Mutating an antibody against acetolactate synthase

The target was acetolactate synthase from Dethiosulfovibrio, possibly just one domain of it: MYRRIGVLAQDEPGTMVRIASMVLRRGYDLVSFSAERGREDGLCWCRLEVAEGQERCDRMILQLRRLMETVEVVLFEGASDFERERRSA

The starting antibody Fv, numbered sequentially along each chain, was: VH: EVQLVESGGGLVQPGGSLRLSCAASGFTFSKYRMHWVRQAPGKGLEWVASILPLVGITYYADSVKGRFTISADTSKNTAYLQMNSLRAEDTAVYYCARDLFGLGDPGILAYWGQGTLVTVSS VL: DIQMTQSPSSLSASVGDRVTITCRASQSILDELAWYQQKPGKAPKLLIYSASTLQSGVPSRFSGSRSGTDFTLTISSLQPEDFATYYCQQYLRYPLTFGQGTKVEIK

All structures and binding effects here are computed predictions, not measurements, and may be mistaken.

The first trial combined I to H at heavy position 57 with D to E at light position 31, and scored level with the start. In CDR-H2, I57 had rested against target W45, E72 and R86; histidine kept only E72, adding a hydrogen bond to it. In CDR-L1, the longer E31 reached a new salt bridge with target R59. Losses elsewhere, including heavy D105's salt bridge to target R66, may have offset these gains. The start remained the current lead.

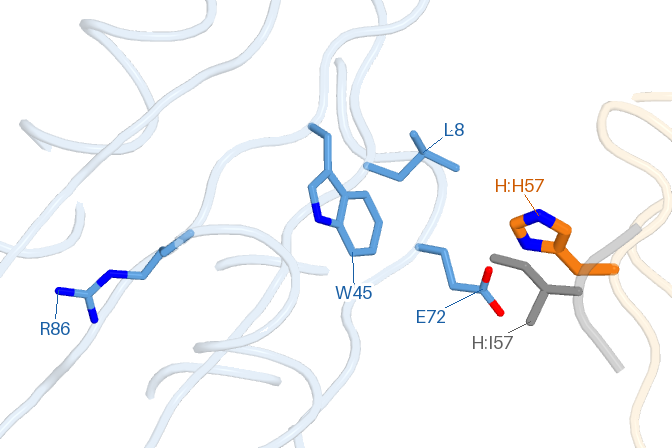
Heavy I57H near target W45, E72 and R86, with the old side chain gray, the new one orange and target residues blue. In every panel, a dashed line is a polar contact in that particular model; the discussion ignores those that don't recur across predictions.

L to F at light position 30, together with R to N at light position 93, ranked far lower. L30 had nestled against target E55, D58 and R59, while R93 in CDR-L3 formed a salt bridge with D58. The variant could not be placed reliably, but an oversized ring or the missing charge could have been responsible.

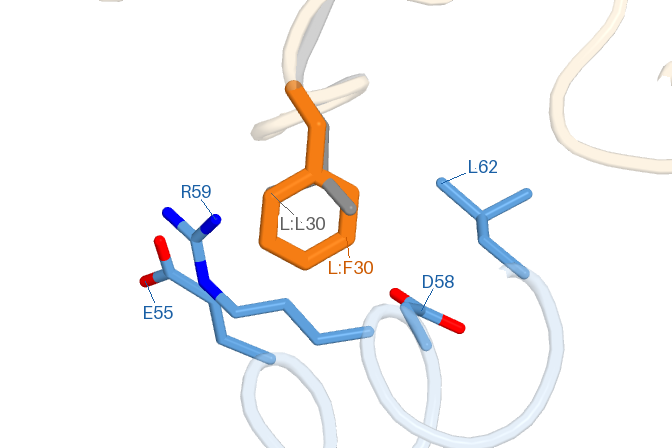
Light L30F, overlaid on the earlier pose, with target E55, D58, R59 and L62.

L to V at heavy position 52 and L to E at light position 92 were predicted to bind much worse. Heavy L52 had only grazed target V71, whereas light L92 lay against target D58 and L62. No dependable structure emerged, though an acid would plausibly suit neither of those neighbors.

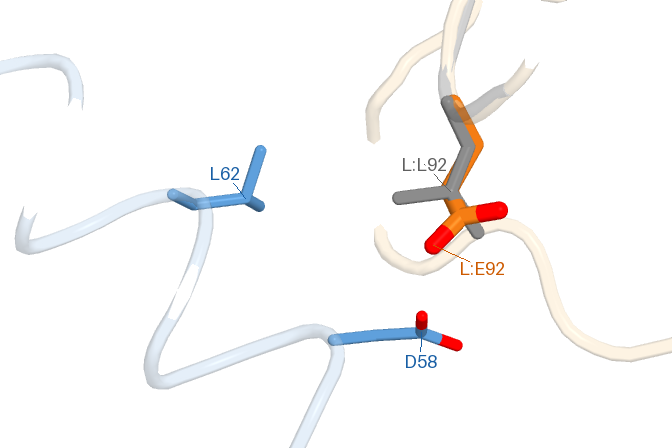
Light L92E, overlaid on the earlier pose, with target D58 and L62.

L to Y at heavy position 103 left the ranking essentially unchanged. This CDR-H3 residue leaned on target V71 either way, so the site appeared to tolerate a ring without rewarding it. The mutation was not kept.

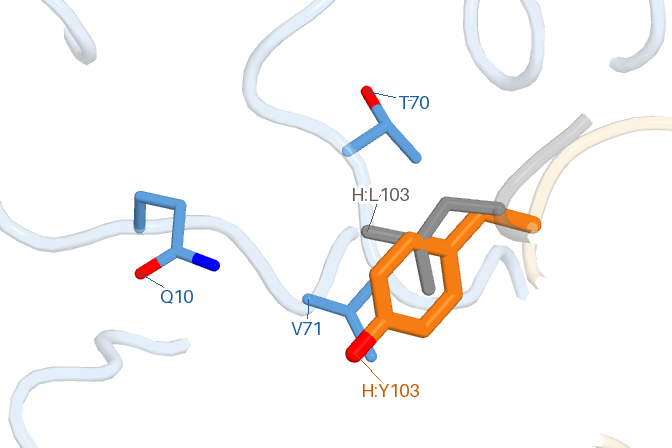
Heavy L103Y with target Q10, T70 and V71.

I to H at heavy position 57, this time alone, scored below the current lead. Isoleucine's contacts with target W45, E72 and R86 gave way to an uncertain binding mode. By comparison, the first trial suggested that light E31 had compensated for the histidine.

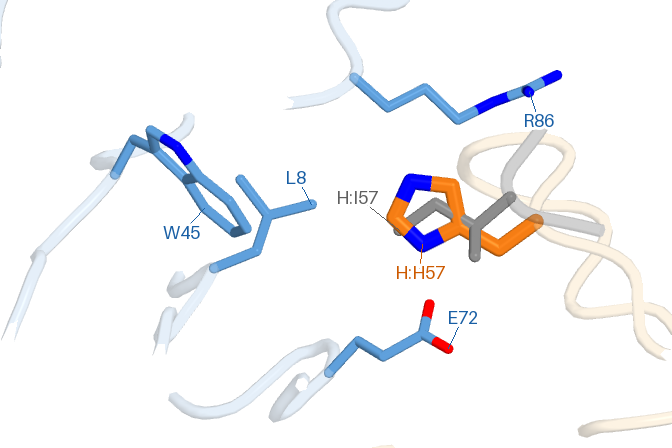
Heavy I57H with target L8, W45, E72 and R86.

R to N at heavy position 33 with I to L at heavy position 57 was predicted to destabilize the complex greatly. R33 in CDR-H1 had both a hydrogen bond to the backbone of target V71 and a salt bridge with target E72. Short, neutral asparagine could hardly do both jobs, although the pose was unresolved and leucine may have contributed.

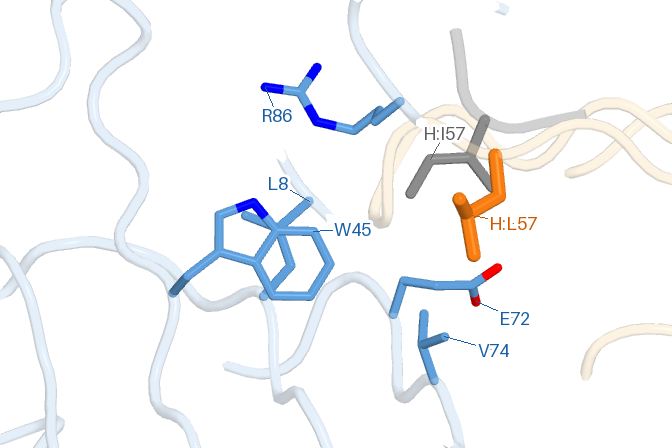
Heavy I57L, overlaid on the earlier pose, with target W45, E72 and R86.

G to P at heavy position 104 plus R to H at light position 93 ranked much lower. G104 had just brushed target R65. Proline restricts the backbone and lacks its hydrogen bond donor, while mostly neutral histidine is a poor substitute in the salt bridge to target D58. Without a trustworthy structure, both explanations stayed open.

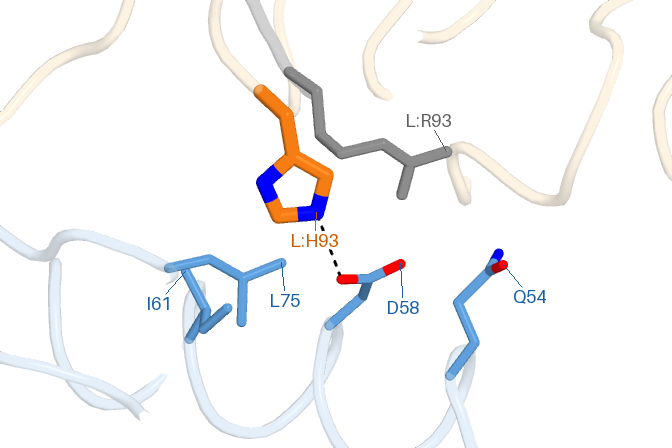
Light R93H with target Q54, D58 and I61.

I to F at heavy position 57 and R to N at light position 93 scored far below the current lead. The docking was unclear, so whether the ring fitted beside target W45 was unknown. Once again, the positive partner of target D58 had been removed.

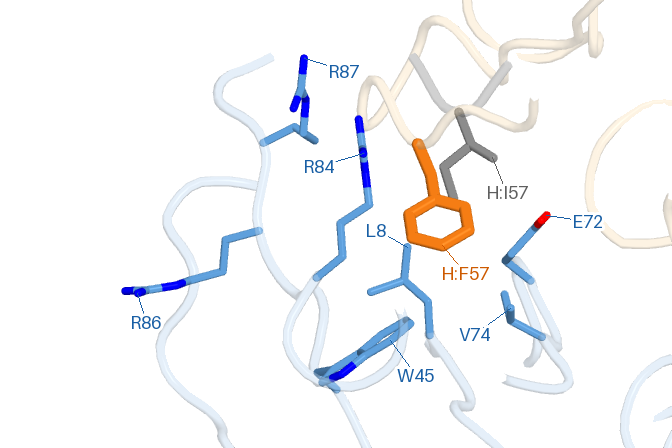
Heavy I57F with target W45, E72, V74 and R86.

R to Q at heavy position 33, paired with L to E at light position 30, was predicted to bind far worse. Glutamine removed the charge facing target E72, and glutamate put a negative charge where leucine had touched the acidic target residues E55 and D58. Either might explain why no convincing complex was found.

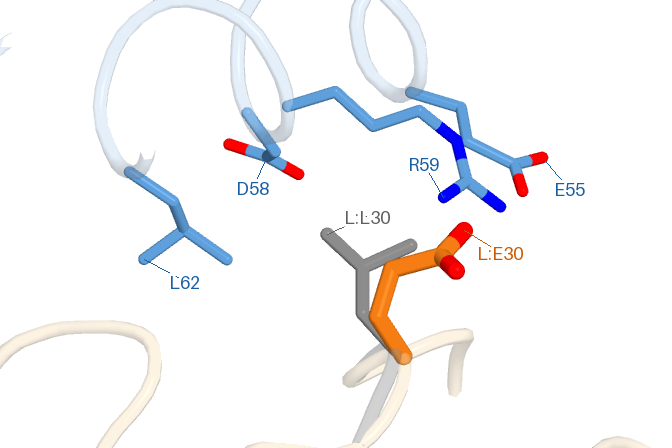
Light L30E, overlaid on the earlier pose, with target E55, D58, R59 and L62.

Y to F at heavy position 59 and G to E at heavy position 104 ranked far lower. Phenylalanine lacked the hydroxyl with which Y59, in CDR-H2, could hydrogen bond to target E72, and glutamate added bulk where there had been no side chain. The variant's placement was too doubtful to separate these effects.

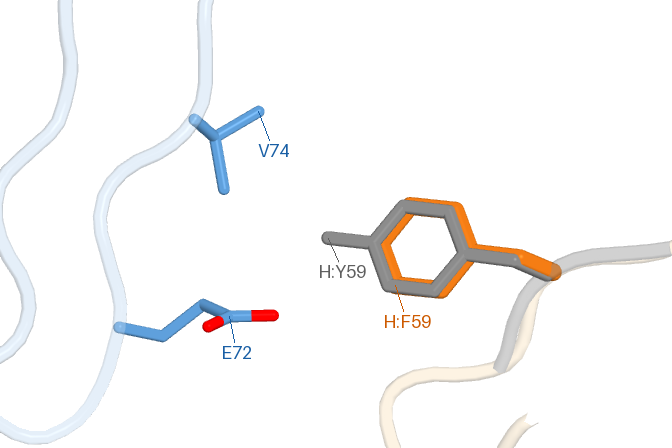
Heavy Y59F, overlaid on the earlier pose, with target E72 and V74.

D to Q at heavy position 105 scored above the start and became the current lead. This CDR-H3 residue traded a salt bridge with target R66 for faint contact with target L62 and R65, so the contacts did not explain the gain. Perhaps a neutral side chain cost less to shield from water.

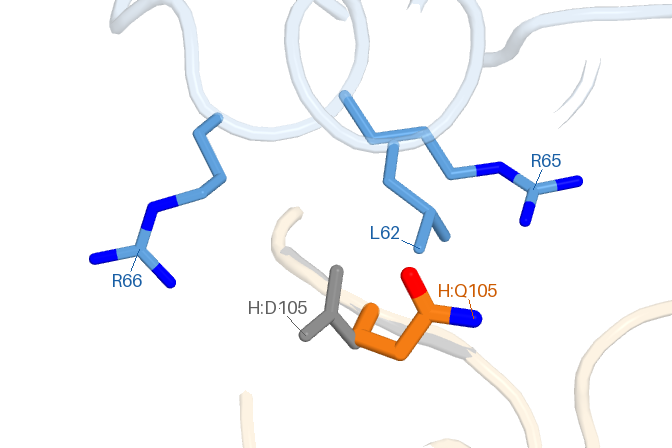
Heavy D105Q with target L62, R65 and R66.

L to Y at heavy position 103 with R to F at light position 93 was predicted to bind much worse than the new lead. Tyrosine lay against target V71 and gained a hydrogen bond to target Q10. Phenylalanine touched target D58 and I61, but the salt bridge was gone, as was light Q27's hydrogen bond to target Q54. Since Y103 alone had been harmless in the starting design, losing R93 was the likelier cause.

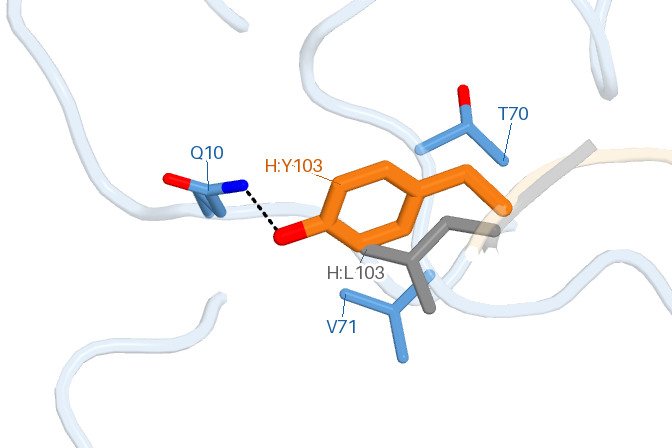
Heavy L103Y with target Q10, T70 and V71.

L to H at light position 92 scored far below the current lead, a drop attributable to a single mutation. Leucine had sat against target D58 and L62, and histidine yielded no settled pose. A flat, polar ring was probably a poor match for L62's hydrophobic side chain.

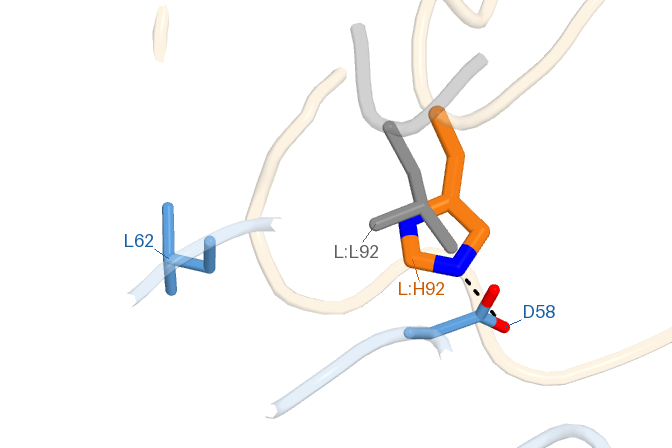
Light L92H with target D58 and L62.

L to E at heavy position 54 and L to K at light position 92 were predicted to destabilize the complex severely. Both put charges at hydrophobic contacts: heavy L54 had lightly touched target V71, and light L92 had met target L62. The geometry was uncertain, but even an acid nearby, target D58, did not make the lysine variant competitive.

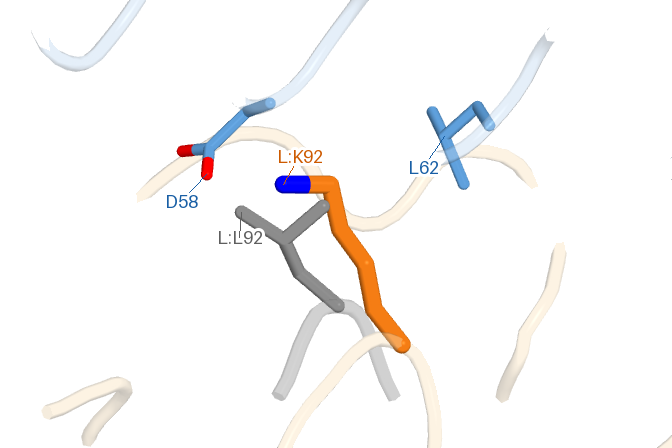
Light L92K with target D58 and L62.

I to H at heavy position 57 and D to E at light position 31, now alongside heavy Q105, ranked higher, and both were carried forward. In this background I57 had contacted only target E72, so histidine perhaps had less to lose. It kept that contact and added a hydrogen bond, while E31 again bridged to target R59, despite like-charged light R66 nearby. Heavy G104 also gained a backbone hydrogen bond with target V71, and light L30 reached target L62.

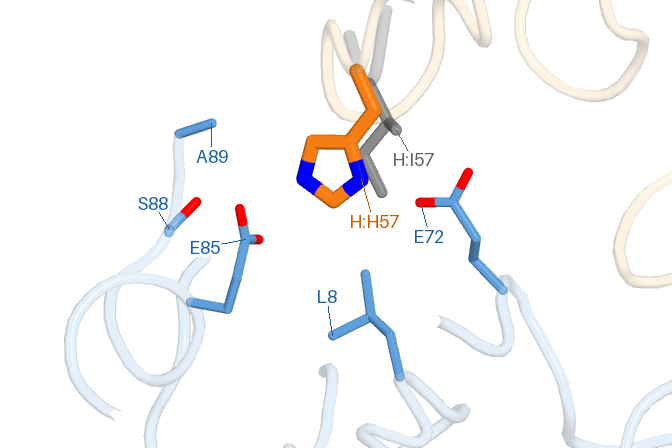
Heavy I57H with target E72, S88 and A89.

F to Y at heavy position 29 with Y to T at light position 91 scored above the current lead and replaced it. Position 29 in CDR-H1 had no lasting target contact before or after, and position 91 in CDR-L3 only skimmed target R65 in both forms. Heavy H57, however, gained a hydrogen bond to target R87 and contact with target S88. The benefit may have come indirectly through loop positioning, and neither mutation could be credited alone.

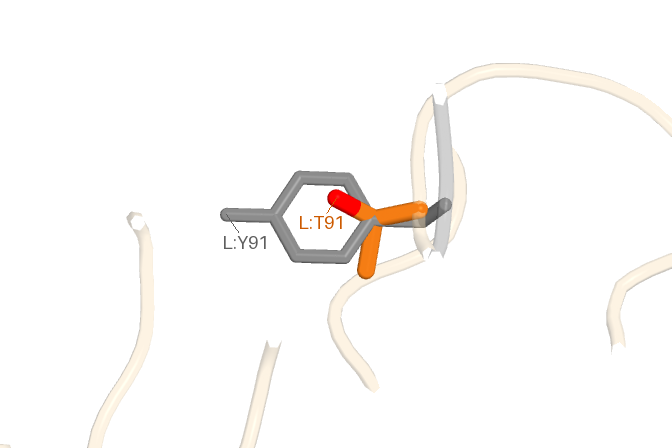
Light Y91T, with no target residue close enough to be drawn.

This design was the best overall, ranking far above the start with a confidently predicted interface. It carried heavy Y29, H57 and Q105 and light E31 and T91: VH: EVQLVESGGGLVQPGGSLRLSCAASGFTYSKYRMHWVRQAPGKGLEWVASILPLVGHTYYADSVKGRFTISADTSKNTAYLQMNSLRAEDTAVYYCARDLFGLGQPGILAYWGQGTLVTVSS VL: DIQMTQSPSSLSASVGDRVTITCRASQSILEELAWYQQKPGKAPKLLIYSASTLQSGVPSRFSGSRSGTDFTLTISSLQPEDFATYYCQQTLRYPLTFGQGTKVEIK

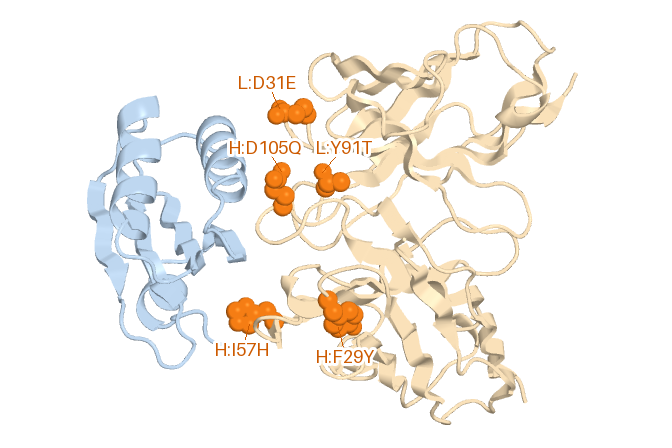
The final complex, with the target pale blue, the binder pale orange and side chains that differ from the start as orange spheres.

The predictions favored a binder that held two patches of this target. At the strand bearing target V71 and E72, they favored positive heavy R33 and hydrogen bonding from heavy Y59 and H57, with hydrophobic heavy L54, V55 and L103 around V71. Histidine at 57 paid off only with light E31 and heavy Q105 present. Along the target helix, they favored positive light R93 opposite D58, the long acid light E31 opposite R59, leucines at light 30 and 92 against L62, and neutral heavy Q105 beside R65 and R66.

The clearest thing to avoid was a polar or charged residue at light 92. Every variant that replaced heavy R33, Y59 or G104, or light L30 or R93, also ranked far lower, although each carried a second mutation, so the case for keeping those residues was less direct.